# Substitutions in an antibody Fv designed against ribosomal protein bL21

The target is large ribosomal subunit protein bL21 from Planctomycetota.

Target sequence: MYAIIVDGGRQYKVEPGMELDVDFREIAEGESLTFEKVLAVSGDSGMTLGSPTVSGASVTASVLGTIQDKKIYIQKFRRRKNSKRRTGHRQSHTRVKIEKIAGV

Starting Fv, numbered sequentially along each chain: VH: QITLKESGPTLVKPTQTLTLTCTFSGFSLADDPGLDSWIRQPPGKALEWLASILLFDVKGYNPSLKSRLTVTKDTSKNQVVLTMTNMDPVDTATYYCARVTLSKRYYWGQGTLVTVSS VL: DIQMTQSPSSLSTSVGDRVTITCRASQDIRSELAWYQQKPGKAPKLLIYDASTLKSGVASRFSGSGSGTDFTFTISSLQPEDVATYFCQQTYLGPLTFGQGTKLEIK

The two are predicted to dock like this:
């Protein structure tokens, strides 16, 4: 069983037990998070496609914590080898564990 | 402005495979969630849904035609493609692509008439 | 699949008359219903979505109502340019399904 969800303008294919990194939000580890924008659900009885969403469907998850992505470093290797300058760009994500696909 | 345009042959012979392409303009398929569909209308008859597709190769087909249909989405070309095998004169119809967005915006292509005859 | 049953299949009436077309869904679709106008050789034109919400730029003589399984489309005062075929479409679940259409003519 899997679902297609939308969160923060991004689409994710998710299954129960899967870990997923979504856009950061202030939510404590162990709390529950519900994704209500579900575009499709595939189960034992087949595929349910929304138009565009599957009304009544939801995906619940538990929060595992906040994750920082690897920084994208633009390292300026100039002619001087002893000059170390790094400009980092860091994004935070919320890591969740997908618990249940409901409402189908 | 968002537009959809169907392209492909207008005349095919019985048993041939039809390939139709829907090209989207005004937005990126990769970035905009929505349901993309192929729908046909035989002359003087009701609209008939053929296939729908989302990202991640998630798709559905009209059960009566499923063995003959393939739909794919190529976000790098901003296109959705329908392939229908073993064409027959009863498949003569206007073929439309259509999109519904999460904000309930509905877009239809102008349609392309496909005639199947010897 | 959700079946859409539309009635009548055709209707002939006079300019200025009130026109009523109905659609029935085979299951509860909430208010997830659209109404289209289609003229010969053209793609369907959306008039109403979410059962009763008029699309921007559509004339106010068009309206829709209903929820659950029974839906009604109304033209309050028929105009000559309203000669067309009208379809309902459920937007509750994929796959998309459509009513058979109502051909509207002027006497």
């Amino acid at each position: 069983m899997y679902a297609i969800i939308v969160d923060g303008g991004r689409q994710y294919k998710v299954e129960p037990g899967m870990e997923l990194d979504v856009d950061f939000r202030e939510i404590a580890e162990g709390e529950s998070l519900t994704f209500e924008k579900v575009l499709a659900v595939s189960g034992d009885s087949g595929m349910t496609l929304g138009s565009p969403t599957v009304s009544g469907a939801s995906v619940t998850a538990s929060v595992l914590g906040t994750i920082q992505d690897k920084k994208i470093y633009i390292q300026k290797f100039r002619r001087r080898k002893n000059s170390k300058r790094r400009t980092g760009h860091r994004q935070s994500h919320t890591r969740v564990k997908i618990e249940k696909i409901a409402g189908v | 402005q968002i537009t959809l345009k169907e392209s492909g042959p207008t005349l095919v012979k019985p048993t041939q495979t039809l390939t139709l392409t829907c090209t989207f303009s005004g937005f990126s398929l990769a970035d905009d969630p929505g349901l993309d569909s192929w729908i046909r209308q035989p002359p003087g008859k009701a609209l008939e849904w053929l296939a729908s597709i989302l990202l991640f190769d998630v798709k559905g087909y009209n059960p009566s035609l499923k063995s003959r249909l393939t739909v794919t989405k190529d976000t790098s070309k901003n296109q959705v493609v329908l392939t229908m095998t073993n064409m027959d004169p009863v498949d003569t119809a206007t073929y439309y692509c259509a999109r519904v967005t999460l904000s309930k915006r509905y877009y239809w292509g102008q349609g392309t008439l496909v005639t199947v005859s010897s | 699949d959700i079946q859409m049953t539309q009635s009548p299949s055709s209707l002939s009436t006079s300019v200025g008359d009130r026109v009523t077309i109905t659609c029935r869904a085979s299951q509860d679709i909430r208010s997830e219903l659209a109404w289209y106008q289609q003229k010969p050789g053209k793609a369907p034109k959306l008039l109403i979505y979410d059962a009763s919400t008029l699309k921007s730029g559509v004339a106010s003589r068009f309206s829709g109502s209903g929820s659950g399984t029974d839906f009604t489309f109304t033209i309050s005062s028929l105009q000559p340019e309203d000669v067309a075929t009208y379809f309902c479409q459920q937007t509750y679940l994929g796959p998309l399904t459509f009513g058979q259409g109502t051909k509207l003519e002027i006497k």

All structures and outcomes are computational predictions, not measurements, and real binding may differ.

## 1. Heavy-chain F56P

Heavy-chain F56P has lower predicted affinity than the starting design, which remains the template. In CDR-H2, the phenylalanine packs against target strand residues I4, Q11, Y12 and K13. Proline keeps none of these contacts, and heavy-chain P33 also loses target V6 and Q11.

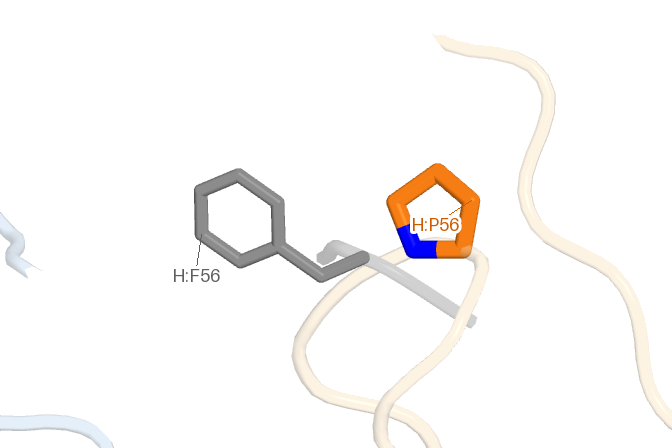
Heavy-chain F56P, with the old binder overlaid on the new pose (old side chain gray, new orange); target residues, blue elsewhere, are too distant to appear. These views use one predicted model apiece and draw its polar contacts as dashes; the text goes by what most predictions agree on, which may be fewer bonds.

## 2. Heavy-chain F56M + light-chain E32D

The predicted effect of heavy-chain F56M + light-chain E32D on binding is negative. The CDR-L1 aspartate gains a hydrogen bond to target S55, but methionine finds no stable contact. Hydrophobicity alone may not replace the flat ring, although the substitutions are not separated.

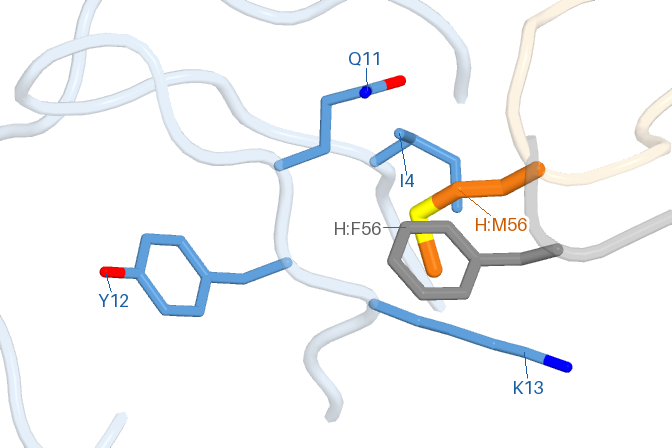
Heavy-chain F56M with target I4, Q11, Y12 and K13.

## 3. Heavy-chain L35N

The binder bearing heavy-chain L35N is expected to engage the target far less tightly than the template does. This CDR-H1 leucine only grazes target G50, S51 and P52, yet the variant cannot be placed reliably. A polar amide may be costly to bury here.

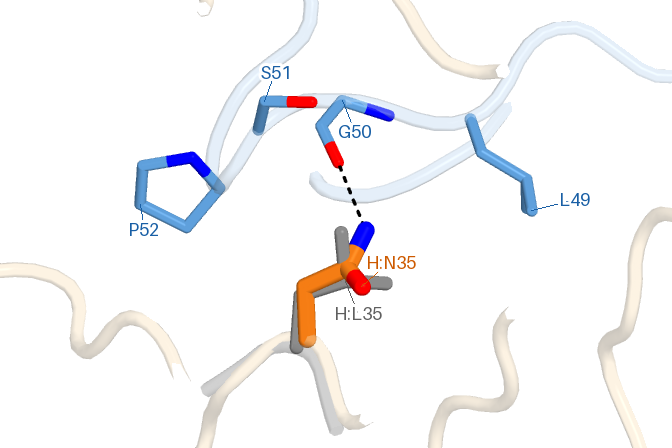
Heavy-chain L35N with target L49, G50, S51 and P52.

## 4. Heavy-chain L102G

For heavy-chain L102G, the model expects binding to fall sharply. The CDR-H3 leucine rests against target V6 and P52, and no dependable pose emerges without it. Glycine removes nonpolar surface and may loosen the loop.

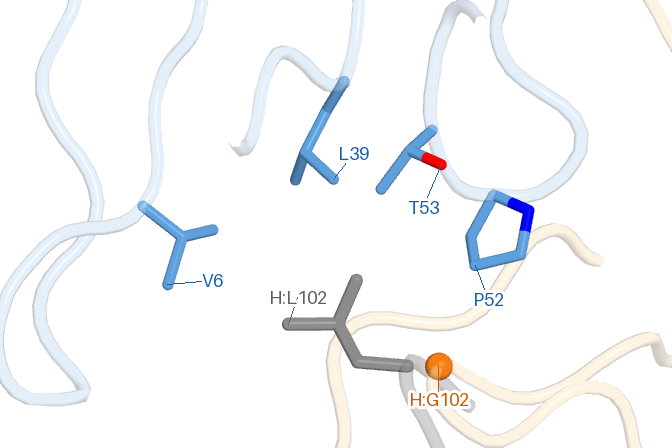
Heavy-chain L102G with target V6, L39, P52 and T53.

## 5. Heavy-chain P33A + T101D

With heavy-chain P33A + T101D, the binder is predicted to bind more tightly and becomes the template. The CDR-H1 alanine keeps target Q11 but gives up V6, while the CDR-H3 aspartate, like threonine, only brushes target P52. Heavy-chain V100 gains packing against target S51. Neither substitution can be credited alone.

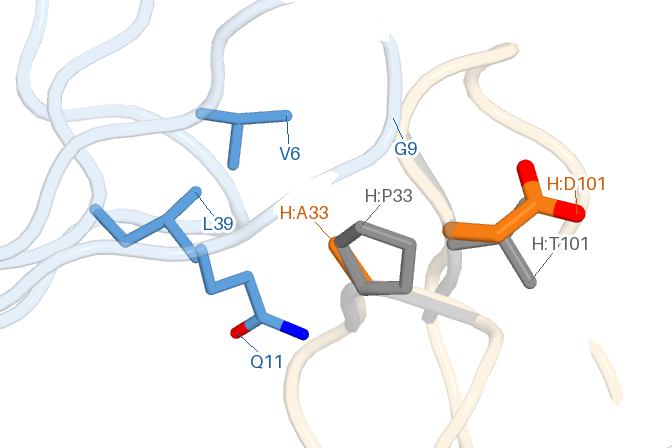
Heavy-chain P33A + T101D with target V6, G9, Q11 and L39.

## 6. Heavy-chain L35D + light-chain G94S

Heavy-chain L35D + light-chain G94S gives a large predicted affinity loss, with no reliable pose. Aspartate puts a charge where asparagine was already unfavorable. Serine may also disturb the CDR-L3 glycine's backbone hydrogen bond with target L49.

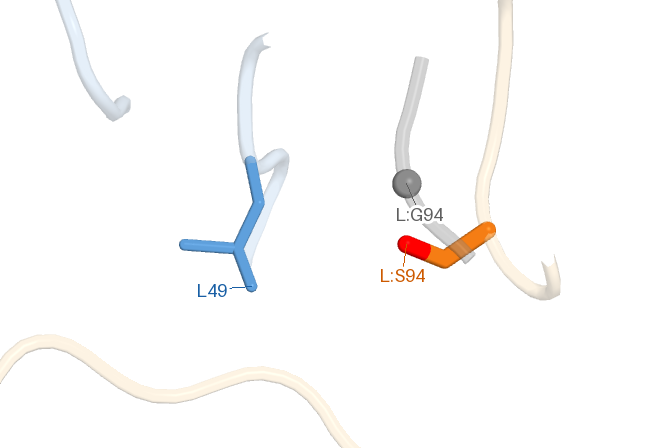
Light-chain G94S overlaid on the earlier pose, with target L49.

## 7. Heavy-chain D32Q + A33H

Heavy-chain D32Q + A33H has much lower predicted affinity than the template. Glutamine loses a marginal contact with target Q11, while histidine adds a hydrogen bond to it. However, heavy-chain F56 loses target I4 and Y12, and heavy-chain L102 loses target V6, suggesting that a bulkier CDR-H1 displaces useful packing.

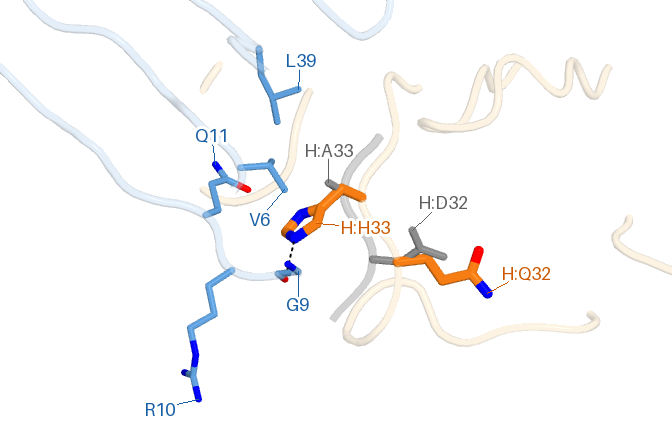
Heavy-chain D32Q + A33H with target V6, G9, R10, Q11 and L39.

## 8. Heavy-chain L55P

The computed effect of heavy-chain L55P on binding is positive, and the substitution is carried forward. Proline retains the contact with target Q11 and adds L39, while heavy-chain L35 settles against target S51. The compact ring may hold CDR-H2 in a shape that suits the strands.

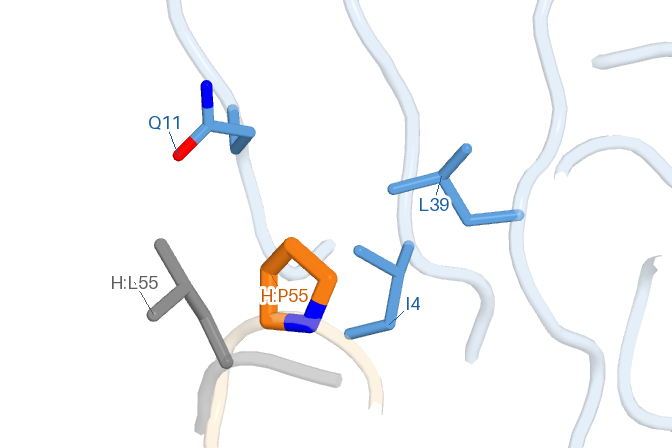
Heavy-chain L55P with target I4, Q11 and L39.

## 9. Light-chain T91Y

The binder bearing light-chain T91Y is predicted to engage the target less tightly than the template does. This CDR-L3 position keeps its backbone hydrogen bond to target S51 and adds packing there, so the contacts do not explain the decline.

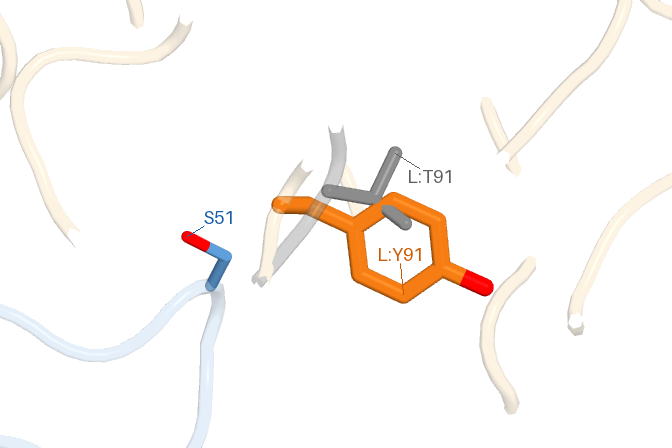
Light-chain T91Y with target S51.

## 10. Heavy-chain V100A + S103E

For heavy-chain V100A + S103E, the model expects binding to rise, and this variant becomes the template. Alanine touches target P52 more lightly than valine, and neither serine nor glutamate makes a lasting contact. The benefit appears indirect: heavy-chain L54 reaches target P52, while heavy-chain K104 packs against target S51 and hydrogen-bonds to the T53 backbone. Heavy-chain L102 loses its packing with target V6.

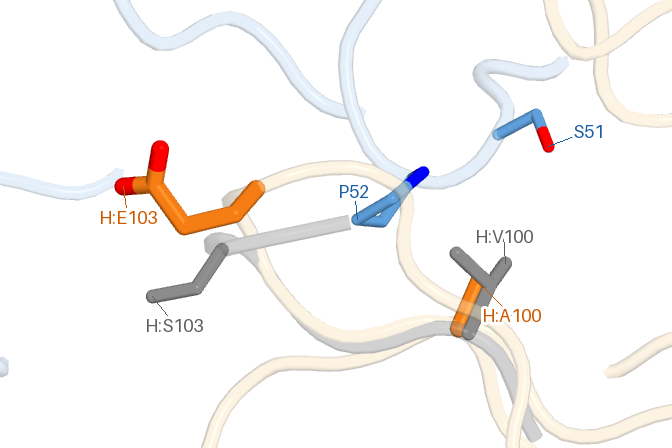
Heavy-chain V100A + S103E with target S51 and P52.

## 11. Heavy-chain P55F + light-chain L93S

With heavy-chain P55F + light-chain L93S, the binder is predicted to bind much more loosely. Phenylalanine keeps target Q11 but loses L39, and the CDR-L3 serine drops faint contacts with target G50, S51 and V54. Heavy-chain L35 and K104 also stop packing against target S51. Either substitution could be responsible.

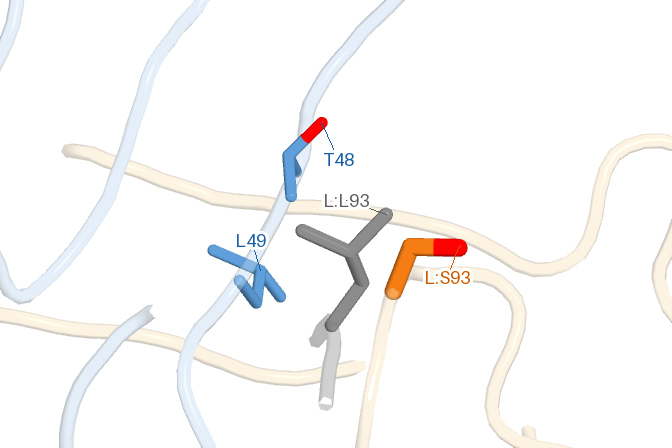
Light-chain L93S with target T48 and L49, the old binder overlaid on the new pose.

## 12. Heavy-chain L35I + G60Y

Heavy-chain L35I + G60Y gives a large predicted affinity loss. Isoleucine trades target S51 for L49, and the CDR-H2 tyrosine reaches target M47. These gains apparently fail to offset heavy-chain L54 losing target P52 and heavy-chain K104 losing its target S51 packing and T53 hydrogen bond.

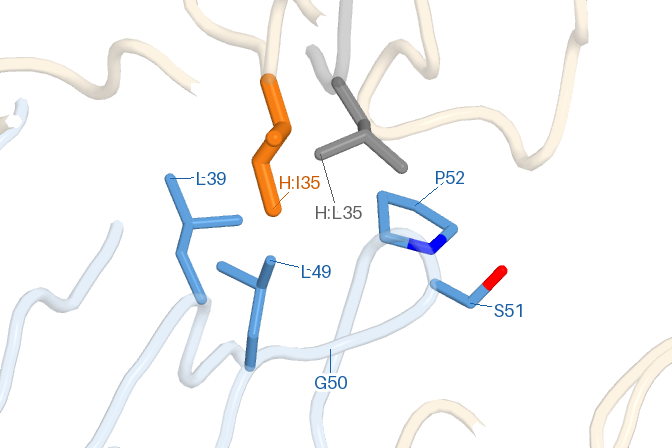
Heavy-chain L35I with target L39, L49, G50, S51 and P52.

## 13. Heavy-chain Y106N + light-chain E32A

Heavy-chain Y106N + light-chain E32A has far lower predicted affinity than the template. The CDR-H3 tyrosine hydrogen-bonds to target S51 and the glutamate to target S55, and neither shorter replacement maintains contact. Heavy-chain K104 also loses its bond to target T53, so a weakened polar network is the likely cause.

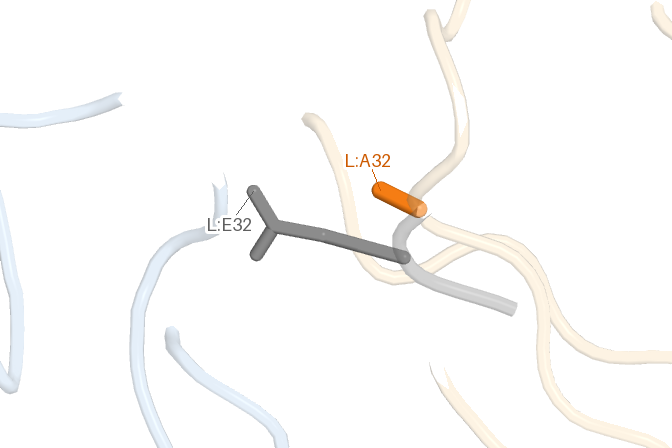
Light-chain E32A, the old binder overlaid on the new pose, with no target residue near enough to draw.

## 14. Heavy-chain A100V

The predicted effect of heavy-chain A100V on binding is negative. Valine regains target P52, but heavy-chain L54 loses it, and heavy-chain K104 loses its target S51 packing and T53 hydrogen bond. Because heavy-chain E103 stays, this reversion isolates a benefit of alanine, which probably leaves room for the target loop.

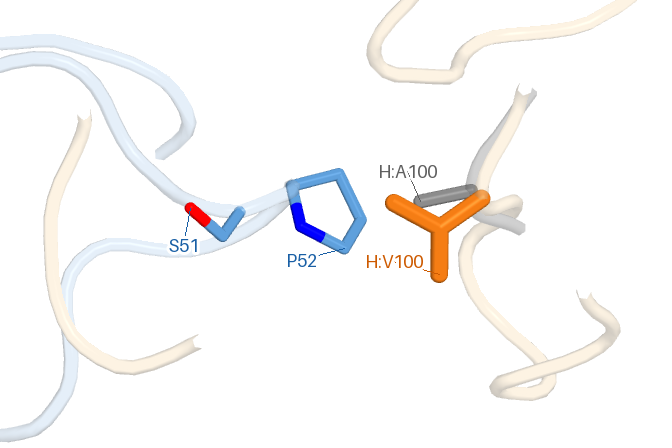
Heavy-chain A100V with target S51 and P52.

## 15. Heavy-chain A33L + light-chain G94D

The binder bearing heavy-chain A33L + light-chain G94D is expected to engage the target far less tightly than the template does. No trustworthy pose results. Leucine may crowd target Q11, or aspartate may disrupt the glycine's backbone pairing with target L49 and G50.

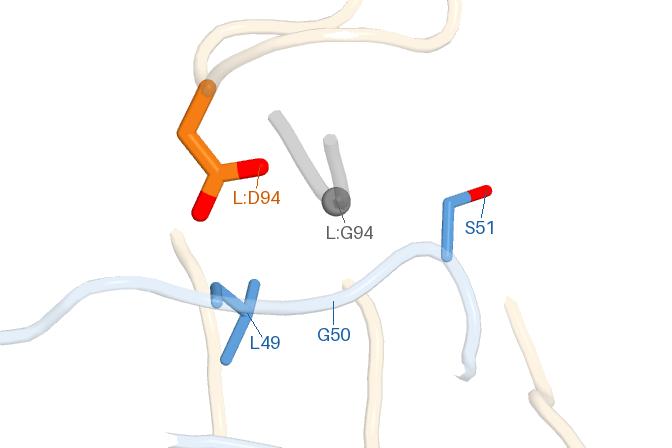
Light-chain G94D overlaid on the earlier pose, with target L49, G50 and S51.

## 16. Light-chain T91Y

For light-chain T91Y on the current template, the model expects binding to fall steeply. Both side chains merely graze target S51, but heavy-chain K104 and Y106 lose their hydrogen bonds to target T53 and S51, respectively. The larger ring may displace them, which could explain the greater penalty than in variant 9.

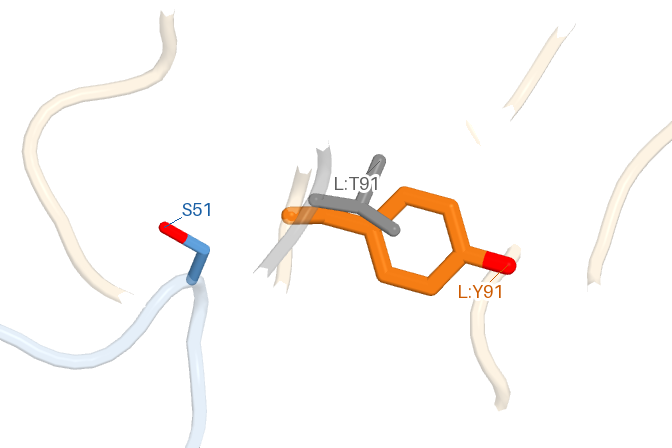
Light-chain T91Y with target S51.

## 17. Heavy-chain L102H

With heavy-chain L102H, the binder is predicted to bind far more loosely. Leucine lightly touches target V6, L39, P52 and T53, whereas histidine packs against V6 and K37. Heavy-chain L54 and K104 lose the contacts gained in variant 10, suggesting that the polar ring shifts CDR-H3 along the target.

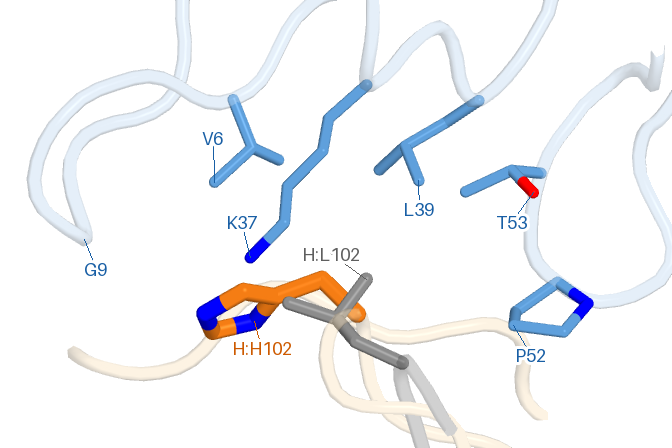
Heavy-chain L102H with target V6, G9, K37, L39, P52 and T53.

## 18. Heavy-chain K104N

Heavy-chain K104N gives a large predicted affinity loss. The lysine lies against target S51 and T53 and hydrogen-bonds to the T53 backbone and S55. Asparagine, shorter and uncharged, holds none of these contacts. Heavy-chain Y106 also loses its bond to target S51, suggesting that these interactions support each other.

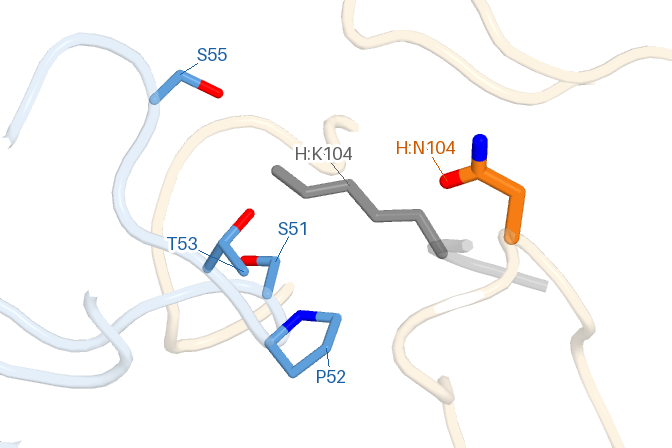
Heavy-chain K104N with target S51, P52, T53 and S55.

## Final design and target preferences

The best design is variant 10, which carries heavy-chain P33A + L55P + V100A + T101D + S103E and an unchanged light chain. Its interface is confidently modelled, and its predicted binding is far stronger than the starting design's.

Final sequence: VH: QITLKESGPTLVKPTQTLTLTCTFSGFSLADDAGLDSWIRQPPGKALEWLASILPFDVKGYNPSLKSRLTVTKDTSKNQVVLTMTNMDPVDTATYYCARADLEKRYYWGQGTLVTVSS VL: DIQMTQSPSSLSTSVGDRVTITCRASQDIRSELAWYQQKPGKAPKLLIYDASTLKSGVASRFSGSGSGTDFTFTISSLQPEDVATYFCQQTYLGPLTFGQGTKLEIK

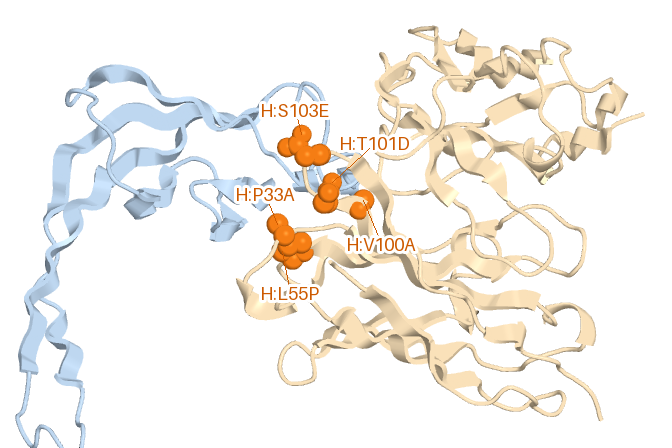
The final complex, with the target pale blue, the binder pale orange and the substituted side chains as orange spheres.

On the target strands, the predictions favor nonpolar packing: an aromatic heavy-chain F56 against target I4 and Q11–K13, a compact heavy-chain P55 against target Q11 and L39, and aliphatic heavy-chain L54 and V58 alongside.

Along target L49–S55, they favor hydrogen bonds from the long side chains of heavy-chain K104 and Y106 and light-chain E32, and from the backbone of light-chain G94. Of these, only the lysine is tested alone. Leucines at heavy-chain positions 35 and 102 and a small alanine at heavy-chain position 100 appear to support this fit.

The predictions disfavor polar residues at heavy-chain position 35, glycine or histidine at heavy-chain position 102, tyrosine at light-chain position 91 and, less certainly, bulk at heavy-chain position 33. New contacts do not improve predicted binding in variants that sacrifice the packing of heavy-chain F56 or the hydrogen bonds of heavy-chain K104.